# Tuning a minibinder against Rpo4

The target was the archaeal DNA-directed RNA polymerase subunit Rpo4.

Target sequence: MRVEEDYVSLAEIKALLEKEKEARGELSQEQQYALSHSTTFAKIDIAKIPAMMKELMEIPMMSTFNAAKIVDLLPTHLDDVRAIFAKERFSLSKEDAEKVLEIVAKYL

Starting binder sequence: GSSGGMSREERLARIRRIRGTLRRDPESYFDVYFRRAMREKGLDAEASMEALDRQPRIKKMRVKAFRREMLRILDALLQ

Predicted starting complex, target first:
Amino acid sequence: MRVEEDYVSLAEIKALLEKEKEARGELSQEQQYALSHSTTFAKIDIAKIPAMMKELMEIPMMSTFNAAKIVDLLPTHLDDVRAIFAKERFSLSKEDAEKVLEIVAKYL
Amino acid sequence: GSSGGMSREERLARIRRIRGTLRRDPESYFDVYFRRAMREKGLDAEASMEALDRQPRIKKMRVKAFRREMLRILDALLQ
Repeated sequence: MRVEEDYVSLAEIKALLEKEKEARGELSQEQQYALSHSTTFAKIDIAKIPAMMKELMEIPMMSTFNAAKIVDLLPTHLDDVRAIFAKERFSLSKEDAEKVLEIVAKYL
Repeated sequence: GSSGGMSREERLARIRRIRGTLRRDPESYFDVYFRRAMREKGLDAEASMEALDRQPRIKKMRVKAFRREMLRILDALLQ
């Protein structure tokens, strides 16, 4: 059986937030970010996540926690990668941050 | 057959993982989405973030609101 229930749930959440936008005239910026996340969530083939995690974990200094954020956020800009690592006591080299973007693009 | 390449349990597990990671570090998620929103508006994302960082009380309130809205969506997906 198809997993049509999962697609309906995502569509219902998008419709709910759009209905709130109609009723209020505009979503708050934070609601808009949440709507953007539901769209991003739908972009990746979930079956490919273990392979993507494996590739990310080969990058020096990569933690499971930061790799999970990368998979969740699917960064497409170098500054986004650096934001994910902003609280670390180290910074990724430009080469390693570009590798993150390369891996993400491969799985989109 | 396999539709979407994943079982319902696997999708729920992914949603729970995202929820856990977001609870631990909502600011990383907020920062990425904030930068994306600025780029979509044609603004300098890094300059915009620097301006927001200079107003830490406001940023904290926005991150808290963002966390609340994200958790609401993730919780709805788990039902």

All structures and effects on binding described here were predicted by computer, and none was measured.

## Contacts around target Asp72, Ile13 and Glu30

In the Y29F/A65L/E69Q mutant, the predicted interaction with the target was greatly weakened. Binder Tyr29 in helix 2 had lain against target Lys69, Asp72 and Leu73 and hydrogen-bonded to Asp72. Phenylalanine, lacking the hydroxyl, lost that bond and the Lys69 contact. In helix 4, binder Leu65 lost alanine's contact with target Glu30, which binder Gln69 now touched in place of target Gln31. The missing hydrogen bond was a plausible cause, though no edit was isolated. The starting design remained the parent sequence, which only an improved mutant could replace.

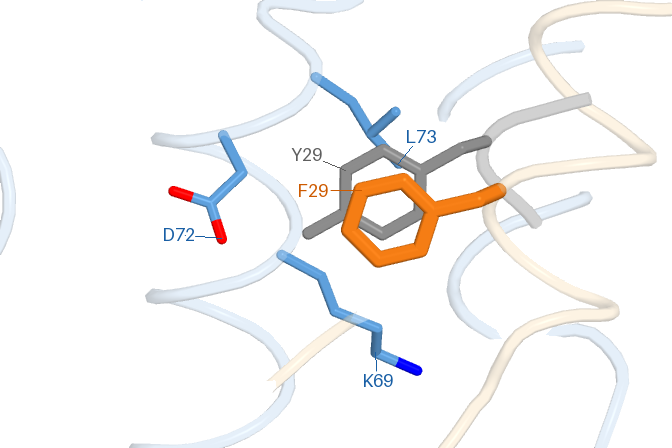
Y29F beside target Lys69, Asp72 and Leu73, with the old side chain gray, the new one orange and target residues blue. The close-ups each come from a single predicted structure, whose polar contacts are dashed; the description keeps to bonds found in a majority of the models.

Once S48I/I73Y was made, modelled binding stayed about level with the parent sequence. Binder position 48 in helix 3 had no stable partner with either side chain. In helix 4, Tyr73 kept isoleucine's contact with target Ile13 and exchanged target Leu17 and Ala34 for Ser38, suggesting room for an aromatic ring. Neither edit was kept.

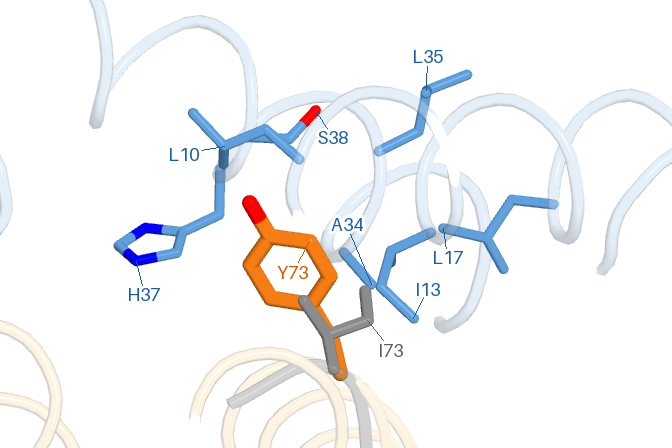
I73Y among target Ile13, Leu17, Ala34, His37 and Ser38.

Next came R8F/R62K, which diminished predicted binding. Binder Arg8 in helix 1 had only grazed the target, and phenylalanine found no lasting contact. Binder Arg62 in helix 4 had hydrogen-bonded to target Gln29 and Tyr33 and formed a salt bridge with Glu30, whereas lysine merely brushed Glu30. Lysine preserved the charge but lacked arginine's broad, hydrogen-bonding guanidinium group, which may explain the decline.

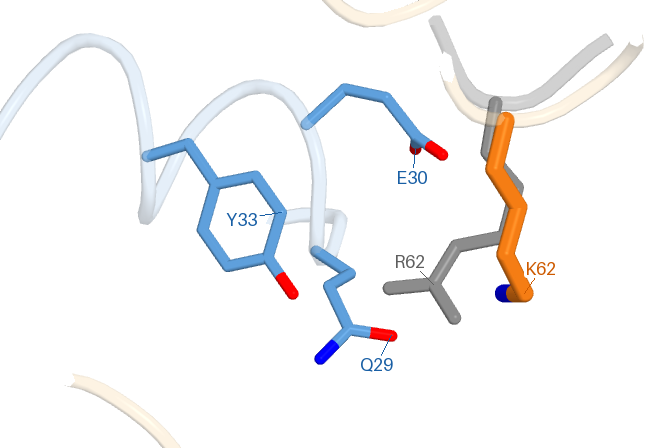
R62K near target Gln29, Glu30 and Tyr33.

## The binder loop and the surface around target His37

Computed binding deteriorated after D25N/L77K. Binder Asp25, in the loop after helix 1, had formed salt bridges with target Lys69 and Lys87; neutral asparagine retained only the contact with target Phe65. In helix 4, Lys77 left target Ile13 for Leu10 and Phe41, bringing a charge among nonpolar side chains. Either edit could have been costly.

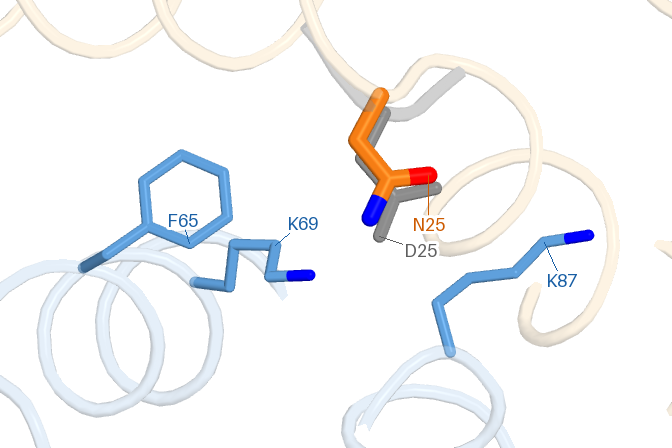
D25N beside target Phe65, Lys69 and Lys87.

The short version for I18M/A37L/I73Y was better predicted binding, and this mutant became the parent sequence. In binder helix 1, flexible Met18 kept target Phe41 and Asp72 and also reached His37. In helix 2, Leu37 added target Gln32 to alanine's contact with target Tyr33. Binder Tyr73 lay against target Ile13 and His37, giving up Leu17 and Ala34. Fuller packing may have outweighed the loss of salt bridges from binder Arg11 and Arg62. I73Y had brought no gain alongside S48I, so the other edits or the combination probably mattered.

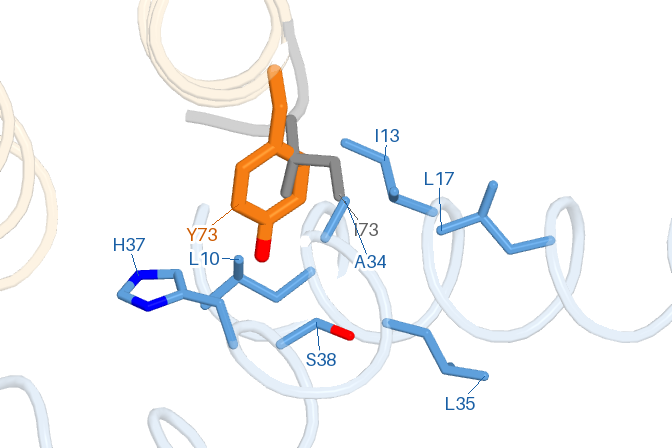
I73Y with target Leu10, Ile13, Leu17, Ala34 and His37.

In the D25I/R62N mutant, the modelled interaction was severely weakened. Isoleucine could not reproduce binder Asp25's salt bridges to target Lys69 and Lys87, and asparagine was much shorter than binder Arg62, which had hydrogen-bonded to target Gln29. No reliable bound arrangement emerged, so these explanations rested on the old contacts alone.

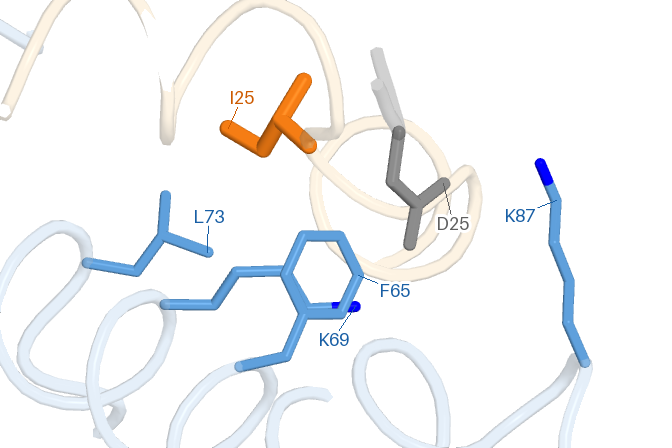
D25I, with the mutant laid onto the earlier design's pose, near target Phe65, Lys69, Leu73 and Lys87.

Once M18I/R62F was made, predicted binding was badly undermined. Restoring isoleucine at binder position 18 lost the contact with target His37. Binder Phe62, unable to hydrogen-bond to target Gln29, settled against target Lys14 and Leu17. The binder as a whole shifted, its Phe30 and Tyr33 leaving target Tyr33. Arg62 may have helped set the binding orientation, although the reversion could have contributed.

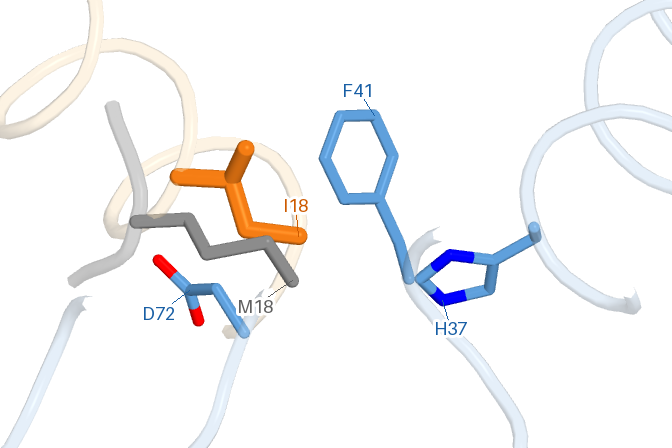
M18I beside target His37, Phe41 and Asp72.

## Nonpolar contacts on helices 1 and 4

R14F/M70F was examined next, and it enhanced computed binding. Binder Arg14 in helix 1 had touched target Phe41 and Ile49 and hydrogen-bonded to the Phe41 backbone. Phenylalanine gave up that bond, kept both neighbours and added target Asp72. In helix 4, Phe70 retained methionine's contacts with target Tyr33 and His37 but not Ala34, while binder Tyr73 gained a hydrogen bond to His37 and binder Tyr33 lost its own. Rigid rings plausibly suited these nonpolar and aromatic surfaces. Both edits were carried forward.

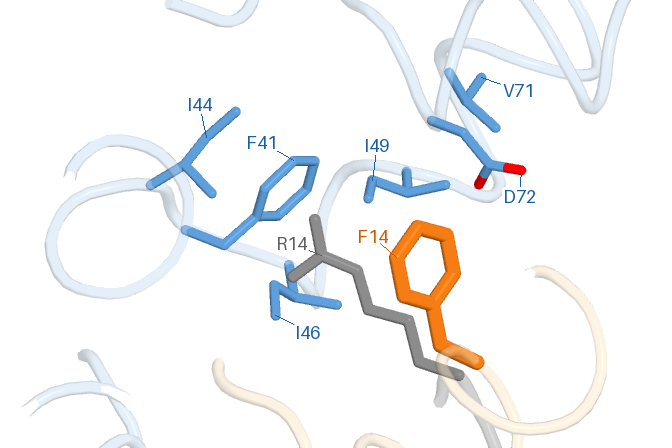
R14F among target Phe41, Ile46, Ile49, Val71 and Asp72.

Predicted binding worsened after R24K/E46Y/F70L. Binder Lys24 in helix 1 touched target Phe65 as arginine had. In helix 3, Tyr46 removed a negative charge near target Asp79 but found no stable partner. Binder Leu70 kept target His37 and lost target Tyr33, and binder Tyr73 lost its hydrogen bonds. Removing the ring at position 70 was a reasonable suspect, though unproven.

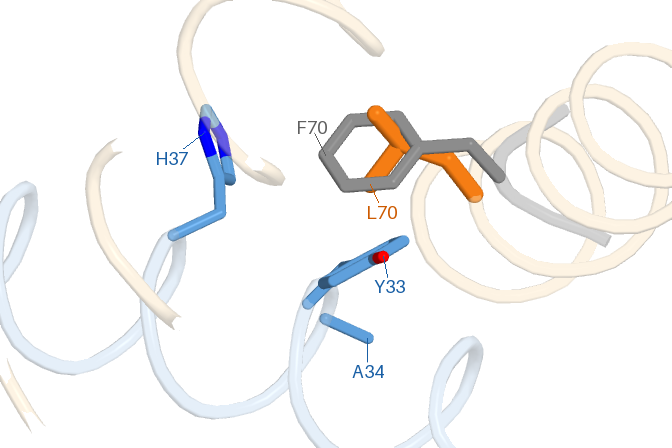
F70L near target Tyr33, Ala34 and His37.

For R24K/D31K/L77H, the prediction in brief was weaker binding. Binder Lys24 again held target Phe65, and Lys31 in helix 2 rested on target Ala83, which aspartate had only skimmed. Binder His77, however, kept none of leucine's contacts with target Ser9, Leu10 and Ile13, and binder Tyr73 parted from target Ser38. The more polar histidine may have loosened this end of helix 4.

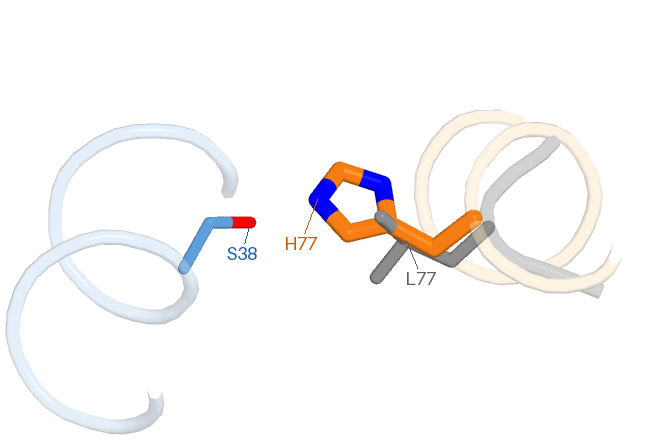
L77H, with the old binder laid onto the new pose and target Ser38 drawn.

In the F30R/V32S/L77F mutant, the computed interaction was far weaker. In binder helix 2, Arg30 scarcely reached target Tyr33, where phenylalanine had rested. Small, polar Ser32 kept target Leu73 but lost valine's contacts with Asp80 and Ile84. Binder Phe77 held target Ile13 and traded Ser9 and Leu10 for Phe41. Thinner nonpolar packing along helix 2 probably hurt, and the added bulk at position 77 may have too.

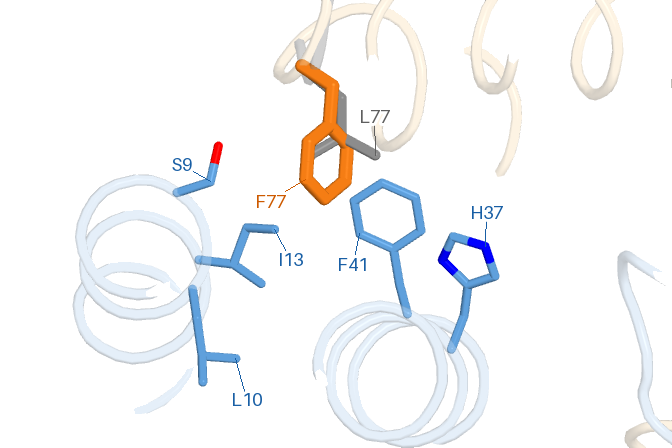
L77F among target Ser9, Leu10, Ile13, His37 and Phe41.

Once R11F/A76R was made, the predicted interaction was strengthened, and both edits joined the parent sequence. In binder helix 1, Phe11 kept target Ile46 and exchanged Asp6 for Leu10, placing a hydrophobic ring against aliphatic side chains. In helix 4, Arg76 only brushed target Val8, Ile13 and Leu16, much as alanine had brushed Ile13. Binder Tyr33 also regained contact with target His37. The contacts pointed toward Phe11, but neither edit was tested alone.

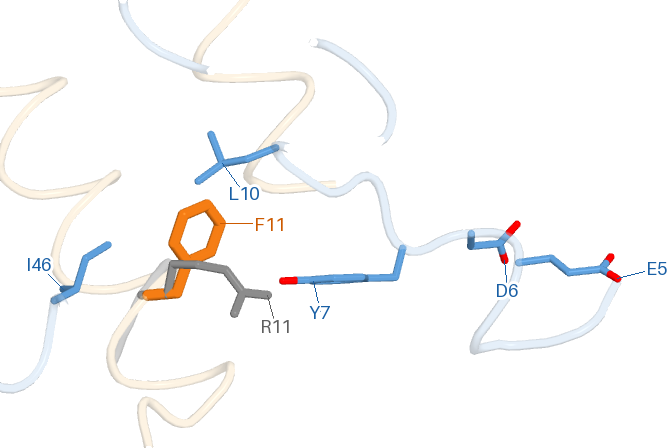
R11F near target Asp6, Tyr7, Leu10 and Ile46.

## The face of helix 2

Y33N/Y73T followed, and it reduced modelled binding. Binder Tyr33 had spanned target Tyr33, Ser36, His37 and Leu73; asparagine reached only His37, albeit with a hydrogen bond. Binder Tyr73 had covered target Ile13, Ala34, His37 and Ser38, hydrogen-bonding to His37 and the Ser38 backbone, whereas threonine touched only target Leu17. The small polar side chains apparently could not replace the broad surfaces of the rings.

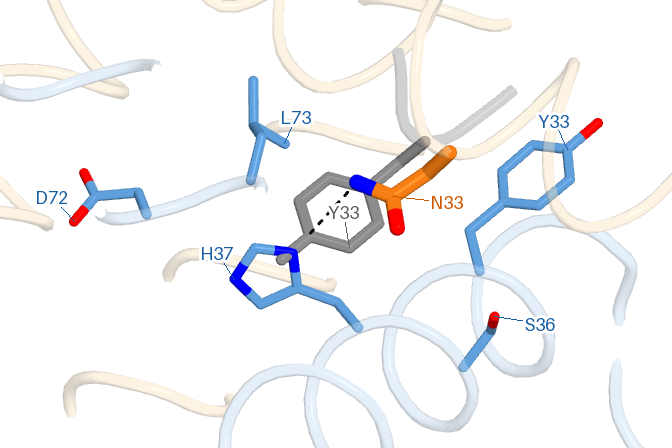
Y33N beside target Tyr33, Ser36, His37 and Leu73.

Predicted binding deteriorated sharply after R36Y/F66V. Binder Arg36 in helix 2 had hydrogen-bonded to the backbone of target Leu73, and binder Phe66 in helix 4 had leaned on target Tyr33. Tyrosine offered different hydrogen-bond geometry and valine much less surface. The mutant could not be placed on the target with confidence, so no new contacts were available to explain the loss.

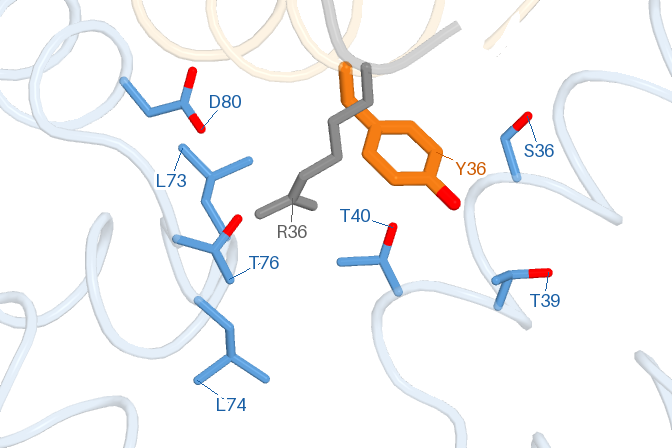
R36Y near target Ser36, Leu73, Leu74 and Asp80.

In short, D25S/L37F was expected to bind less well. Binder Phe37 touched the same target residues as leucine: Gln29, Gln32 and Tyr33. Binder Ser25 kept target Phe65 and hydrogen-bonded to Lys69, but the salt bridges to Lys69 and Lys87 were gone. Like the asparagine and isoleucine mutants, this suggested a need for negative charge at position 25, though binder Tyr33 also lost packing here.

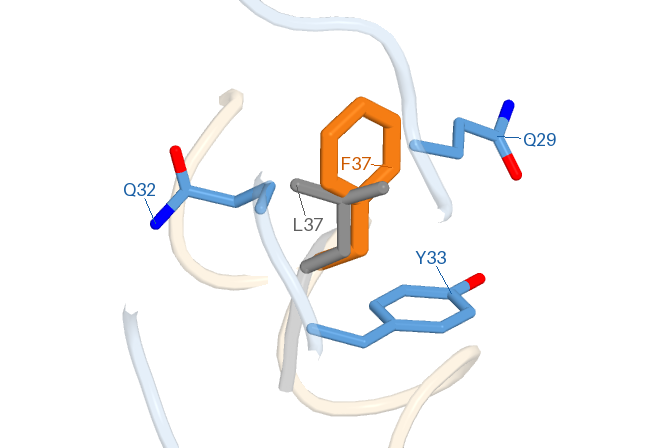
L37F beside target Gln29, Gln32 and Tyr33.

## The rim near the target's N-terminus

In the R8K/R76T mutant, the computed interaction was essentially preserved. Binder Lys8 reached target Tyr7, where arginine had made no lasting contact, and Thr76 sat against target Val8 and Ile13, which arginine had only grazed. These added contacts brought no clear benefit, and the parent sequence stood.

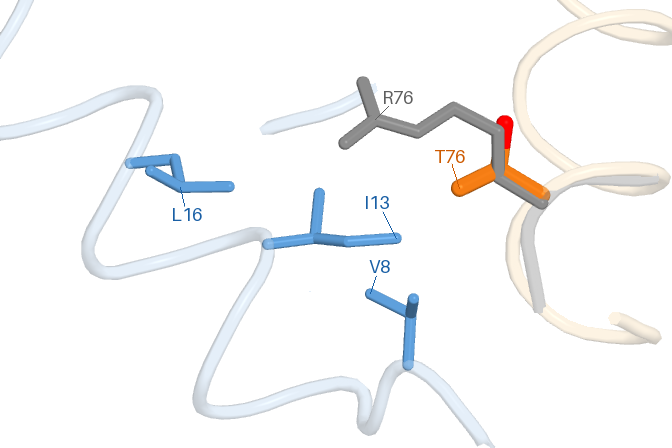
R76T near target Val8, Ile13 and Leu16.

Once R8K/L77V was made, predicted binding was weakened. Binder Lys8 again touched target Tyr7. The shorter Val77 kept target Leu10 but lost Ile13, and binder Tyr33 lost contact with target His37. Because R8K had been tolerated in the preceding mutant, L77V was the likelier cause. Valine's short reach and lower helix propensity could both have counted against it.

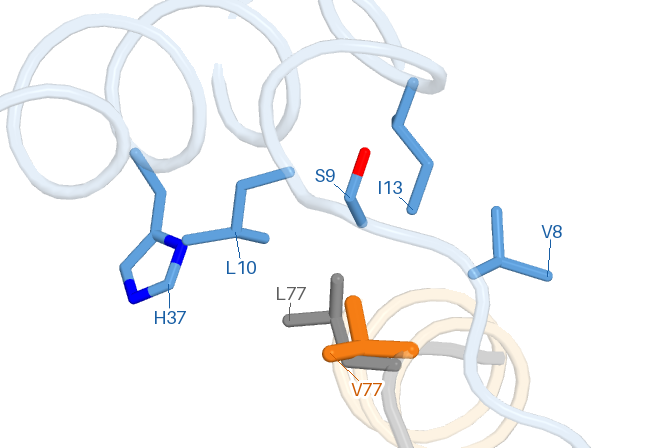
L77V among target Val8, Ser9, Leu10, Ile13 and His37.

Modelled binding remained comparable after F11W/E40V. Binder Trp11 kept target Leu10 and Ile46 and added Asp6 and Phe41, while position 40 in helix 2 had no stable partner before or after. Elsewhere, binder Asp25 lost its packing against target Lys87. The larger ring seemed to fit without offering an advantage, and neither edit was adopted.

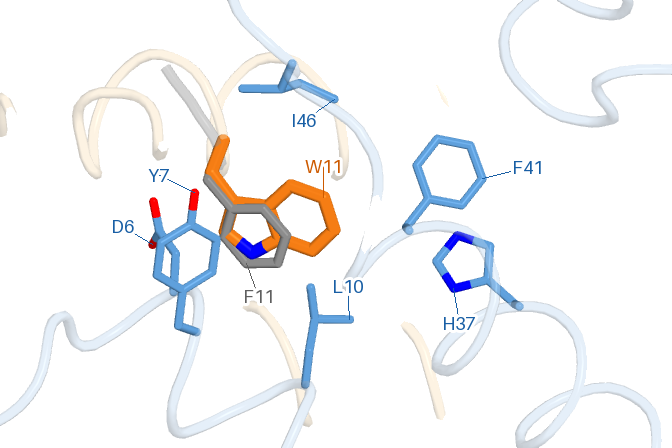
F11W near target Asp6, Leu10, Phe41 and Ile46.

## The interface as a whole

The best design carried R11F/R14F/I18M/A37L/M70F/I73Y/A76R and was predicted to bind far better than the starting design, with a confidently modelled interface.

Final binder sequence: GSSGGMSREEFLAFIRRMRGTLRRDPESYFDVYFRRLMREKGLDAEASMEALDRQPRIKKMRVKAFRREFLRYLDRLLQ

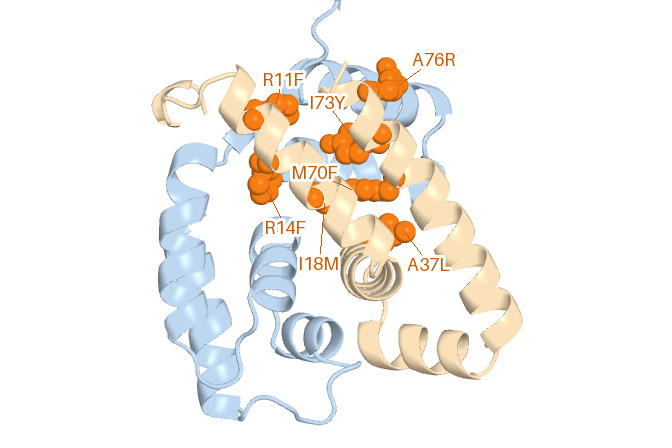
The final complex, with the target pale blue, the binder pale orange and side chains that differ from the start as orange spheres.

Because edits always came in groups, preferences at single positions remained inferences. In binder helix 1, the predictions favored aromatic rings at positions 11 and 14, against target Leu10, Phe41, Ile46 and Ile49. Around target Tyr33 and His37, they favored large packing side chains: binder Met18, Tyr33, Leu37, Phe66, Phe70 and Tyr73. They also favored keeping binder Phe30, Val32 near target Leu73 and Ile84, and Leu77 against target Leu10 and Ile13.

Among polar contacts, the predictions favored binder Asp25 paired with target Lys69 and Lys87, Tyr29 bonded to target Asp72, Arg36 to the backbone of target Leu73, and Arg62 to target Gln29. Binder positions 8, 40, 48 and 76 appeared to tolerate some change. The predictions argued against removing the charge at binder position 25, replacing Arg62 or Leu77 even with similar residues, and shrinking the rings that faced target Tyr33 and His37.